How does a protein grip a surface where greasy and charged groups sit side by side? This site mixes a tryptophan and aliphatic side chains, which prefer to be covered, with acidic and amide groups, which need hydrogen-bond partners once their water is displaced. The target is a GST N-terminal domain-containing protein from Myxococcota, possibly a single domain of it, and the binder is an antibody Fv. Every structure and outcome here is a computer prediction, not a measurement.

Target sequence: MIIYGASWCGPCHQAAAYLKQRGVPFIEKDIEQDGGAAREMQAKLATAGMRGGSIPVLDVRGKVLVGFDERAVDRALGQAL

Starting design: VH: EVKLDETGGGLVQPGRPMKLSCVASGFDFEEKRMNWVRQSPEKGLEWVAQILYEFLGYETYYSDSVKGRFTISRDDSKSSVYLQMNNLRAEDMGIYYCTSVVSYRSYWGQGTLVTVSA VL: DVVMTQTPLSLPVSLGDQASISCRSSQSLLTGSYGTLLHWYLQKPGQSPKLLIYKVSERASGVPDRFSGSGSGTDFTLKISRVEAEDLGVYFCSQTSFMPPTFGGGTKLEIK

The predicted pose of the binder on its target:
Amino acid sequence: MIIYGASWCGPCHQAAAYLKQRGVPFIEKDIEQDGGAAREMQAKLATAGMRGGSIPVLDVRGKVLVGFDERAVDRALGQAL
Amino acid sequence: EVKLDETGGGLVQPGRPMKLSCVASGFDFEEKRMNWVRQSPEKGLEWVAQILYEFLGYETYYSDSVKGRFTISRDDSKSSVYLQMNNLRAEDMGIYYCTSVVSYRSYWGQGTLVTVSA
Amino acid sequence: DVVMTQTPLSLPVSLGDQASISCRSSQSLLTGSYGTLLHWYLQKPGQSPKLLIYKVSERASGVPDRFSGSGSGTDFTLKISRVEAEDLGVYFCSQTSFMPPTFGGGTKLEIK
């Protein structure tokens, strides 16, 4: 589980806090300080047929989500097979 | 060498508009967030507005004190960021700096003075 | 908004003295894996602010090692081990851990 975000991003912090509360292991990648993370995020968005435009971008075991929505995260966790 | 050069300040009457410009060089402008920060004797340093870059949808953010009156914009082809200031008030007066963060290091222009005369 | 409080407001020193400036935030600036985004600036007379220290303790390029930053959570310190005449000006702390970015009120370093 990956959160693509930046240090200044409030919703990115909220996503991390939510996953920590749920006991879900995750990695945060800073797309402003790590050019590889930015390219990785773009590749995943392109493969999913999505155009970003905001952070966070979440990779929930292959399911790509743009923005933080608890219900969307919960659905993706239930569907991640 | 990173350079930021603000222009457009001057004397303006309350309620009137003014537009600031900032020309950037020495970094990949189109990949960086841009900010306006102002400085006054009464309030010290105060963040005013931020604009993101194309990848992040050019999203904009404003301090509560300027929201609805100021508009930040950018033109990546000119490596320029702008601040349209409408309905200027006495509390808006100060030195306005254009800033950007490159690898956690902030860069500031020399500033442009905005004077709002009653 | 995160309130940044600096002390002292004015710090008179002799050349060669150690100087210490305090910055306190109204809430913890730790942001998980992104770290603590607390920065220090020097504004010399007639100039714009210039970065000295970022992320609590990292010196910006060209900043002498007599400048050091420390702290965690809500309490941060900038130290100058041996003050030189070129160090005069106003020092600001700033946080970018939370929107909006906020600044301390400044500490004027001046020679006795």
């Amino acid at each position: 589980m990956i959160i693509y975000g930046a240090s200044w991003c409030g919703p990115c912090h909220q996503a991390a806090a939510y996953l920590k509360q749920r006991g879900v292991p995750f990695i945060e990648k800073d797309i402003e300080q790590d050019g590889g993370a930015a390219r990785e995020m773009q590749a995943k968005l392109a493969t999913a047929g999505m155009r970003g435009g905001s952070i966070p971008v979440l990779d929930v075991r292959g399911k790509v989500l743009v923005g933080f929505d608890e219900r969307a995260v919960d659905r993706a966790l239930g569907q991640a097979l | 060498e990173v350079k930021l050069d603000e222009t457009g300040g001057g004397l303006v009457q309350p309620g009137r508009p003014m537009k600031l410009s900032c020309v950037a060089s020495g970094f990949d402008f189109e990949e960086k967030r841009m900010n306006w920060v102002r400085q006054s004797p009464e309030k010290g340093l105060e963040w005013v507005a931020q604009i993101l870059y194309e990848f992040l949808g050019y999203e904009t953010y404003y301090s509560d004190s300027v929201k609805g009156r100021f508009t930040i914009s950018r033109d990546d082809s000119k490596s320029s960021v702008y601040l349209q200031m409408n309905n200027l008030r006495a509390e808006d007066m100060g030195i306005y700096y254009c800033t950007s963060v490159v690898s956690y290091r902030s860069y500031w222009g020399q500033g442009t003075l905005v004077t709002v005369s009653a | 908004d995160v309130v940044m409080t600096q002390t002292p407001l004015s710090l008179p020193v002799s050349l060669g003295d150690q100087a210490s400036i305090s910055c306190r935030s109204s809430q913890s600036l730790l942001t998980g894996s992104y770290g603590t985004l607390l920065h220090w600036y020097l504004q010399k007379p007639g100039q714009s602010p210039k970065l000295l220290i970022y992320k609590v303790s990292e010196r910006a390029s060209g900043v002498p090692d007599r400048f050091s930053g420390s702290g965690s959570g809500t309490d941060f310190t900038l130290k100058i081990s041996r003050v030189e005449a070129e160090d005069l000006g106003v020092y600001f702390c700033s946080q970018t851990s939370f929107m909006p970015p906020t600044f301390g009120g400044g500490t004027k370093l001046e020679i006795k």

Numbering runs sequentially along each chain rather than following an antibody scheme. Binder residues carry VH or VL, and residues without a prefix belong to the target.

In the starting model, VH R33, VH L52 and VH L56 gather around W8, and VH R33 also forms a salt bridge with E32. VH F55 lies against the helix bearing M41 and Q42, VH Y104 hydrogen-bonds to D30, and VL Y34 spreads across G5, A6, S7, H13, E28 and D30. Each trial alters the current lead, the best design so far, and is judged against it.

What does VH S103->N do in CDR-H3? Predicted binding is essentially unchanged, so the starting design remains the current lead. Serine only grazes Q33, and so does asparagine. The longer amide could form additional hydrogen bonds, but it appears to find no partner.

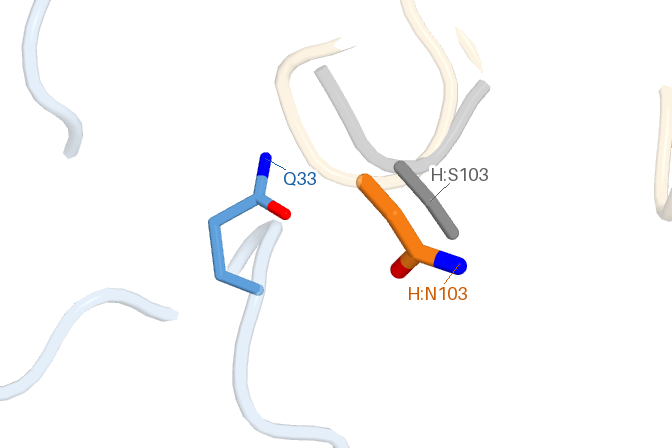
VH S103->N beside Q33, with the old side chain in gray, the new one in orange and target residues in blue. Only one of the repeated predictions is pictured each time, with dashes for its possible hydrogen bonds; only those that persist from model to model count as bonds in the text.

How does the design respond to VL F98->Y in CDR-L3? The modelled interaction stays about level, and the replacement is not kept. Phenylalanine has no consistent contact here, whereas tyrosine rests against H13. Aromatic rings can pair well with histidine, but a new contact need not bring a net gain.

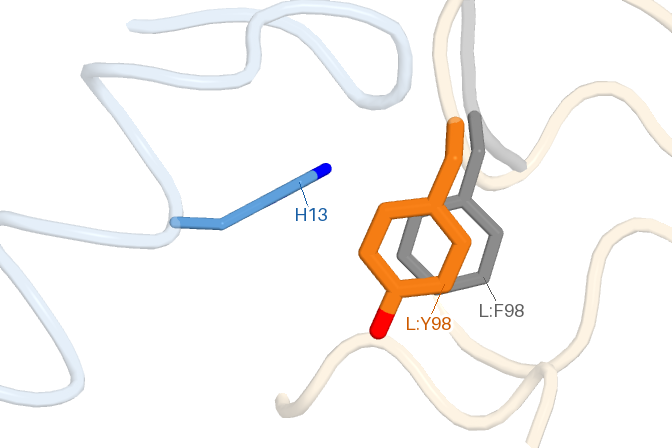
VL F98->Y, shown with H13.

What happens when CDR-H2 takes both VH L52->Y and VH F55->E? The pair is strongly disfavored by the calculation and is discarded. In the current lead, the leucine touches W8 and the phenylalanine covers M41 and Q42. The variant cannot be placed reliably, so its contacts are unknown. A bulky ring might crowd W8, and a carboxylate is a poor partner for methionine, but the two effects cannot be separated.

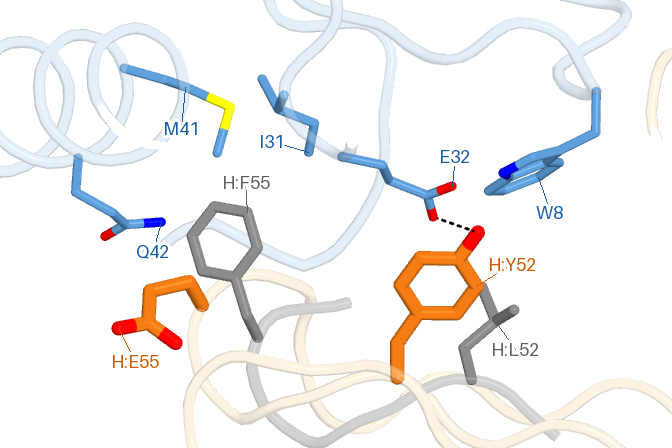
VH L52->Y and VH F55->E, shown with W8, I31, E32, M41 and Q42.

Does VL S33->N in CDR-L1 make a difference? The calculation shows no real preference, and serine stays. Its hydrogen bond to E28 gives way to simple contact between asparagine and the same glutamate. That bond may be worth little, or the new contact may compensate for it.

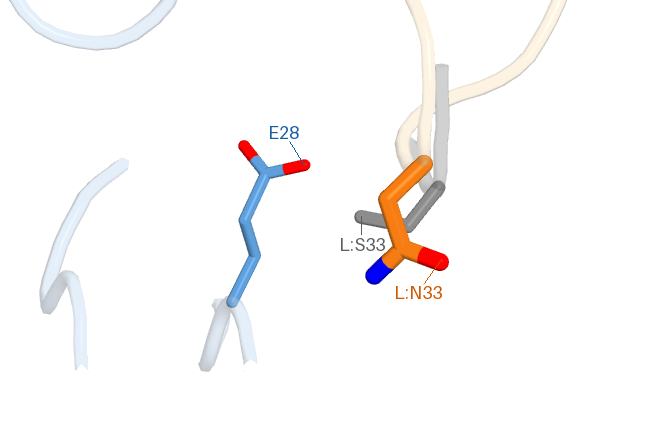
VL S33->N next to E28.

What comes of VH V101->T in CDR-H3? The modelled interaction gets stronger, and this variant becomes the current lead. Threonine keeps the branched shape of valine while exchanging a methyl for a hydroxyl, and neither residue touches the target consistently at this stage. Elsewhere, VL T31 gains contact with S7, while VL Y34 loses a hydrogen bond to the backbone of A6. The contacts do not explain the gain, which may come from a change in how the loop sits.

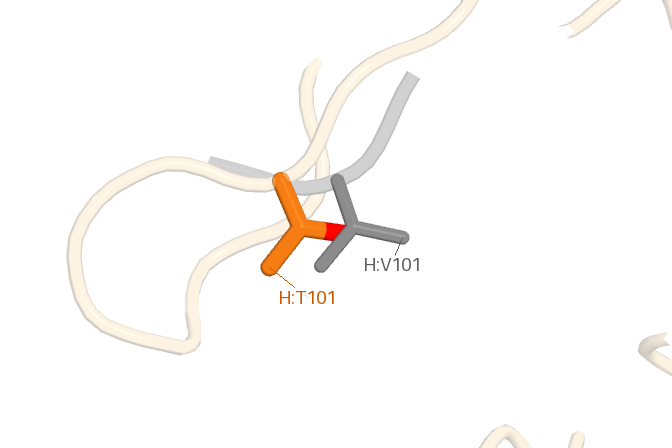
VH V101->T, with no target residue near enough to be drawn.

How does VH R33->T fare in CDR-H1? Predicted binding is weaker, so arginine is retained. Arginine lies against W8 and E32 and pairs with the charge of the latter, whereas threonine offers just a hydrogen bond to E32. VH L56 also loses W8 and I55. New contacts arise, from VH Y104 to D34, VL Y34 to E28 and VL T96 to S7, but they apparently cannot make up for the lost charge pairing and the poorer cover over W8.

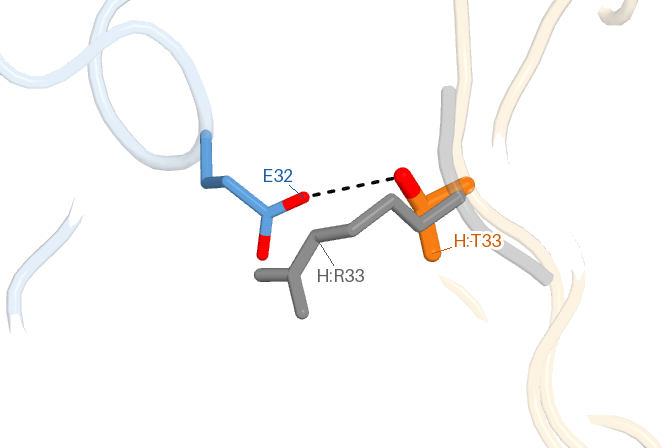
VH R33->T near E32, with the old binder overlaid on the new pose.

And what of VH R33->P together with VL F98->L? This combination is disfavored by the calculation and is dropped. Proline keeps none of arginine's contacts with W8 and E32, and the binder shifts on the target. Leucine at VL 98 makes no steady contact, like the phenylalanine before it. Losing arginine is the likelier cause, given the threonine result, though the leucine may contribute.

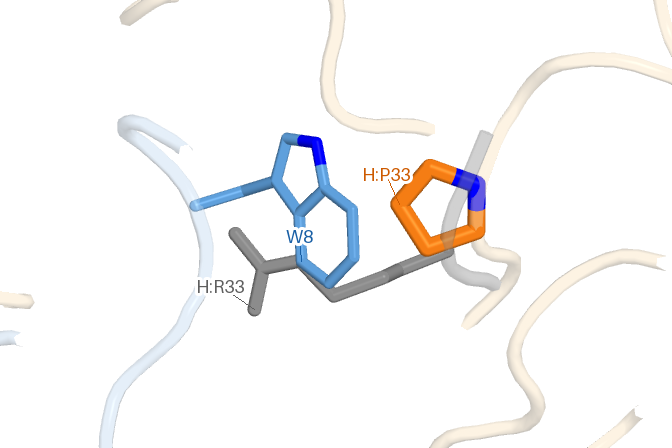
VH R33->P near W8, with the old binder overlaid on the new pose.

What follows from removing a hydroxyl with VH Y53->F in CDR-H2? Predicted binding is stronger, and the replacement joins the current lead. The tyrosine, which hydrogen-bonded to E32 in the starting design, by now only brushes I31 and E32. Phenylalanine settles against both. Backbone hydrogen bonds also appear from VH R33 to E32, and from VH T101 and VH S103 to Q33. A plain ring probably fits better against isoleucine and the hydrocarbon stem of glutamate, letting the neighboring loops draw closer.

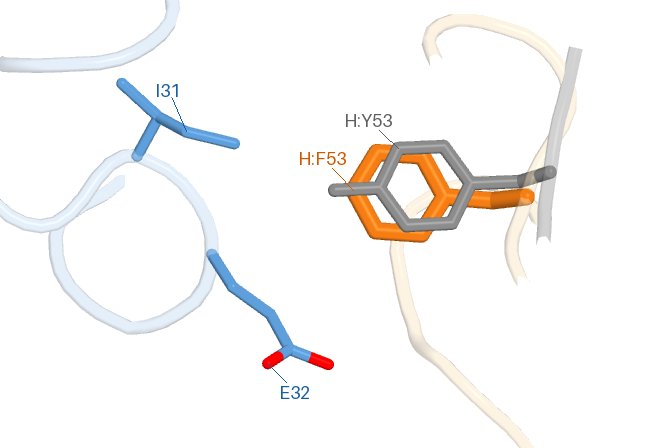
VH Y53->F, shown with I31 and E32.

Where does VH Y104->E in CDR-H3 take the design? The modelled interaction gets much weaker, and tyrosine stays. Tyrosine lies against Q33 and makes a backbone hydrogen bond to it, while glutamate scarcely reaches it. The backbone bonds from VH R33 and VH T101 vanish too, as does a contact between VH F55 and G52, although VL T31 picks up H13. The replacement removes a broad ring and brings negative charge toward the loop carrying D30 and E32, so both lost packing and repulsion are plausible.

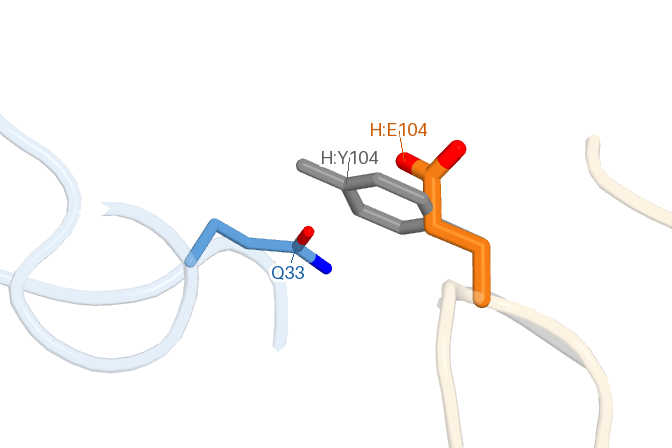
VH Y104->E beside Q33, with the old binder overlaid on the new pose.

What is the effect of VH G57->A in CDR-H2 with VL L37->Y in CDR-L1? Together they weaken predicted binding, and neither is carried forward. VH 57 has no lasting target contact as glycine or alanine. At VL 37, tyrosine presses against S7, which leucine only skims, but VL S33 loses its contact with E28. The larger ring may displace CDR-L1, though an effect of the alanine cannot be excluded.

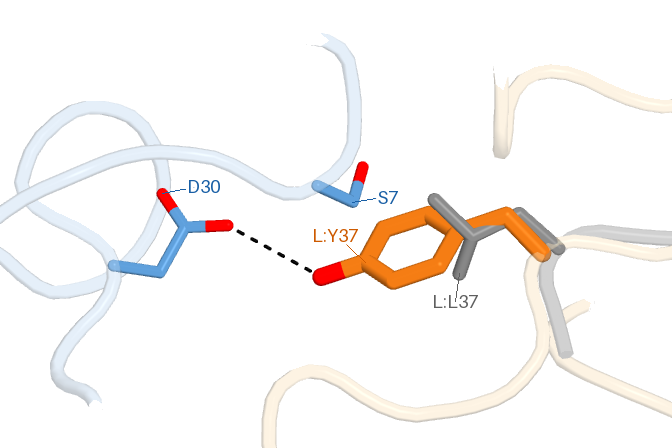
VL L37->Y, shown with S7 and D30.

How does CDR-L1 take VL G32->Y? The replacement is favored by the calculation and enters the current lead. Glycine hardly touches E28, whereas tyrosine reaches A16 and A17 on a target helix. The small side chains of alanine leave a shallow nonpolar surface that a flat ring can cover, which probably explains the gain. The other chain adjusts as well: VH K32 meets E32 and Q33, and VH F55 trades M41, L45 and G52 for A38.

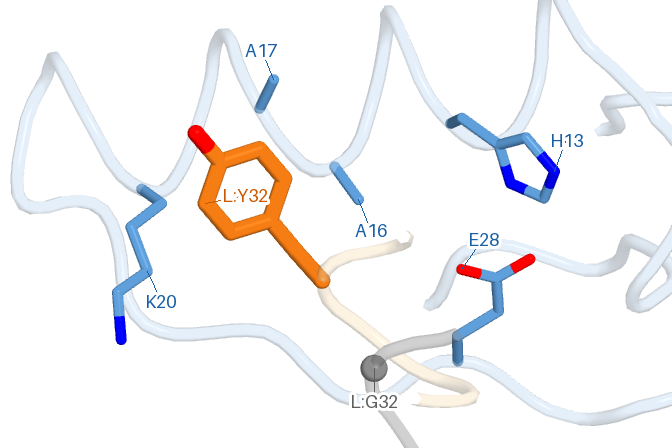
VL G32->Y, shown with H13, A16, A17, K20 and E28.

What results from VH K32->P in CDR-H1 alongside VL Y32->T? Predicted binding is far weaker, and the current lead stands. The lysine had been touching E32 and Q33, and the tyrosine A16 and A17, but the variant yields no trustworthy arrangement on the target. Proline removes a positive charge and constrains the backbone, while threonine offers much less surface than a ring. Either or both could be responsible.

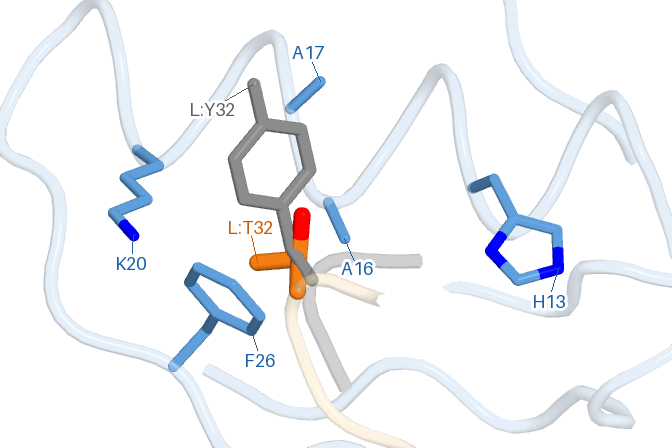
VL Y32->T, shown with H13, A16, A17, K20 and F26.

What about two conservative replacements, VH L52->M and VL Y34->F? The modelled interaction gets weaker, so both are left behind. Methionine touches W8 as leucine does. Phenylalanine keeps tyrosine's contacts with A6, S7, E28 and D30 and adds K29, but it cannot hydrogen-bond to E28. Meanwhile VH K32 loses Q33, VH L56 loses I31, and VH F55 moves from A38 to M41. The missing hydroxyl is a reasonable suspect, although the more flexible methionine could also matter.

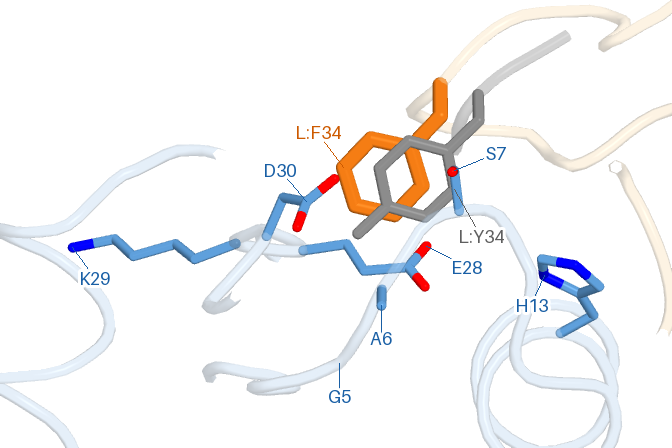
VL Y34->F, shown with G5, A6, S7, H13, E28, K29 and D30.

How does VH F55->L fare when paired with VL F98->Y? The calculation favors the pair, which passes into the current lead. Leucine keeps phenylalanine's contacts with A38 and Q42 and adds I31 and M41, suggesting that a branched side chain nestles better against this helix. VL 98 touches G10 and H13 with either ring. VL Y34 also regains H13 and its hydrogen bond to the A6 backbone. Since VL F98->Y alone was neutral earlier, leucine is the likelier contributor, though the surrounding sequence has changed.

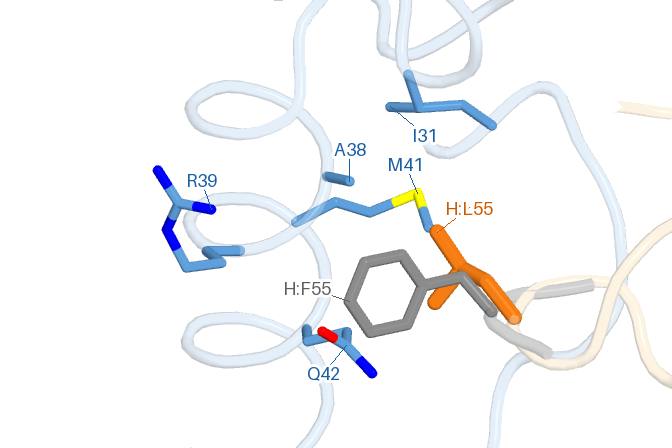
VH F55->L, shown with I31, A38, R39, M41 and Q42.

What do VH G57->N in CDR-H2 and VL M99->S in CDR-L3 bring? Predicted binding is stronger, and both are adopted. Asparagine, like glycine, only grazes G53. Methionine makes slight contact with W8, while serine sits against it and forms a backbone-to-backbone hydrogen bond, perhaps because a smaller side chain lets the main chains approach. VH Y104 gains contact with D30, VH L55 lets go of I31, and VH R33 loses its packing and salt bridge with E32. That salt bridge therefore seems dispensable here. Serine shows the more visible change, but neither replacement is tested alone.

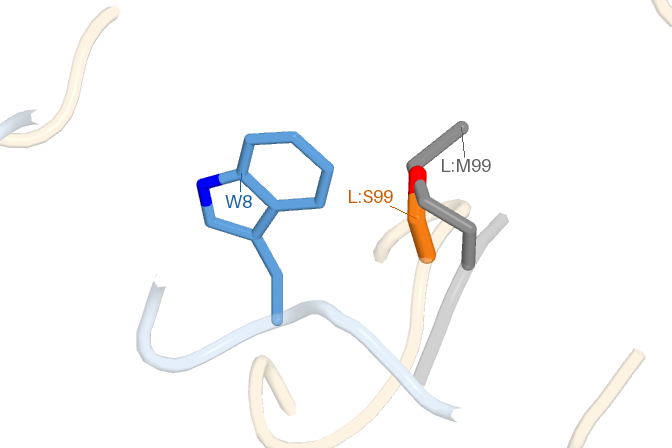
VL M99->S beside W8.

What happens on reversing an earlier replacement with VL Y98->F? The modelled interaction holds about steady, and the current lead keeps tyrosine. Both rings lie against G10 and H13, so the hydroxyl seems to add little. This supports the inference that VH F55->L supplied the gain when the two arrived together.

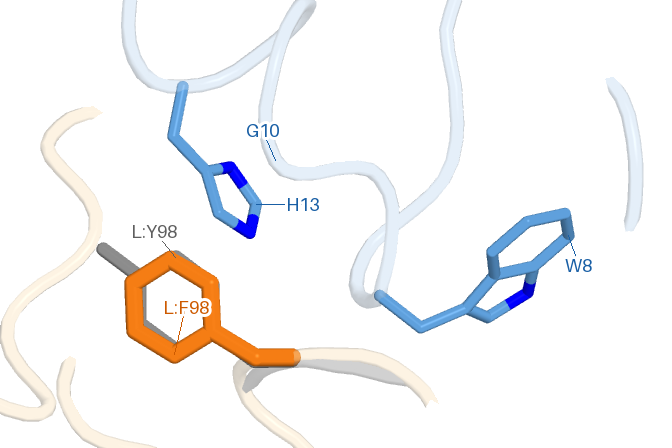
VL Y98->F, shown with W8, G10 and H13.

The best design overall carries VH Y53->F, VH F55->L, VH G57->N, VH V101->T, VL G32->Y, VL F98->Y and VL M99->S. Its predicted binding is far stronger than that of the starting design, and its interface is modelled with confidence.

Final design: VH: EVKLDETGGGLVQPGRPMKLSCVASGFDFEEKRMNWVRQSPEKGLEWVAQILFELLNYETYYSDSVKGRFTISRDDSKSSVYLQMNNLRAEDMGIYYCTSTVSYRSYWGQGTLVTVSA VL: DVVMTQTPLSLPVSLGDQASISCRSSQSLLTYSYGTLLHWYLQKPGQSPKLLIYKVSERASGVPDRFSGSGSGTDFTLKISRVEAEDLGVYFCSQTSYSPPTFGGGTKLEIK

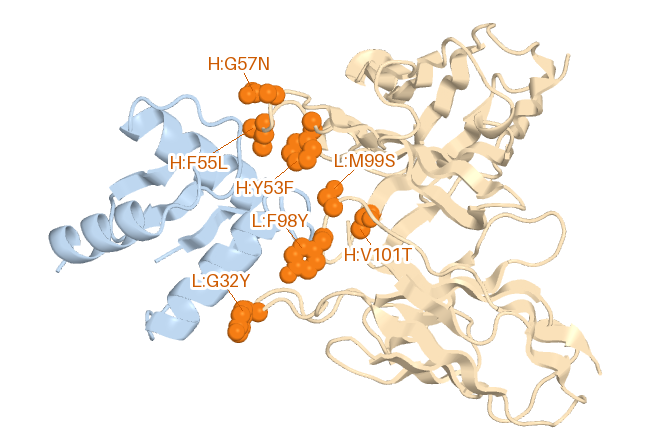
The whole final complex, with the target in pale blue, the binder in pale orange and side chains that differ from the start as orange spheres.

So what does this target want from a binder? Around W8, the predictions favor the long arginine at VH 33, leucines at VH 52 and VH 56, and a close backbone approach at VL 99, where serine fits. Along the loop from D30 to Q33, they favor a plain aromatic ring at VH 53 and tyrosine at VH 104, supported by VH K32 and by backbone hydrogen bonds from VH T101 and VH S103. Leucine at VH 55 suits the helix at A38 and Q42.

On the VL side, the predictions favor tyrosine at VL 32 to cover A16, A17 and K20, and retaining tyrosine at VL 34, whose ring spans the center of the site while its hydroxyl can bond to E28. VL 98 accepts phenylalanine or tyrosine, and VL 33 and VH 103 accept serine or asparagine.

The clearest things to avoid, by calculation, are glutamate at VH 104 and short side chains at VH 33. Glutamate at VH 55, tyrosine or methionine at VH 52, proline at VH 32, threonine at VL 32, phenylalanine at VL 34, and tyrosine at VL 37 or alanine at VH 57 also call for caution, although each is disfavored only as part of a pair.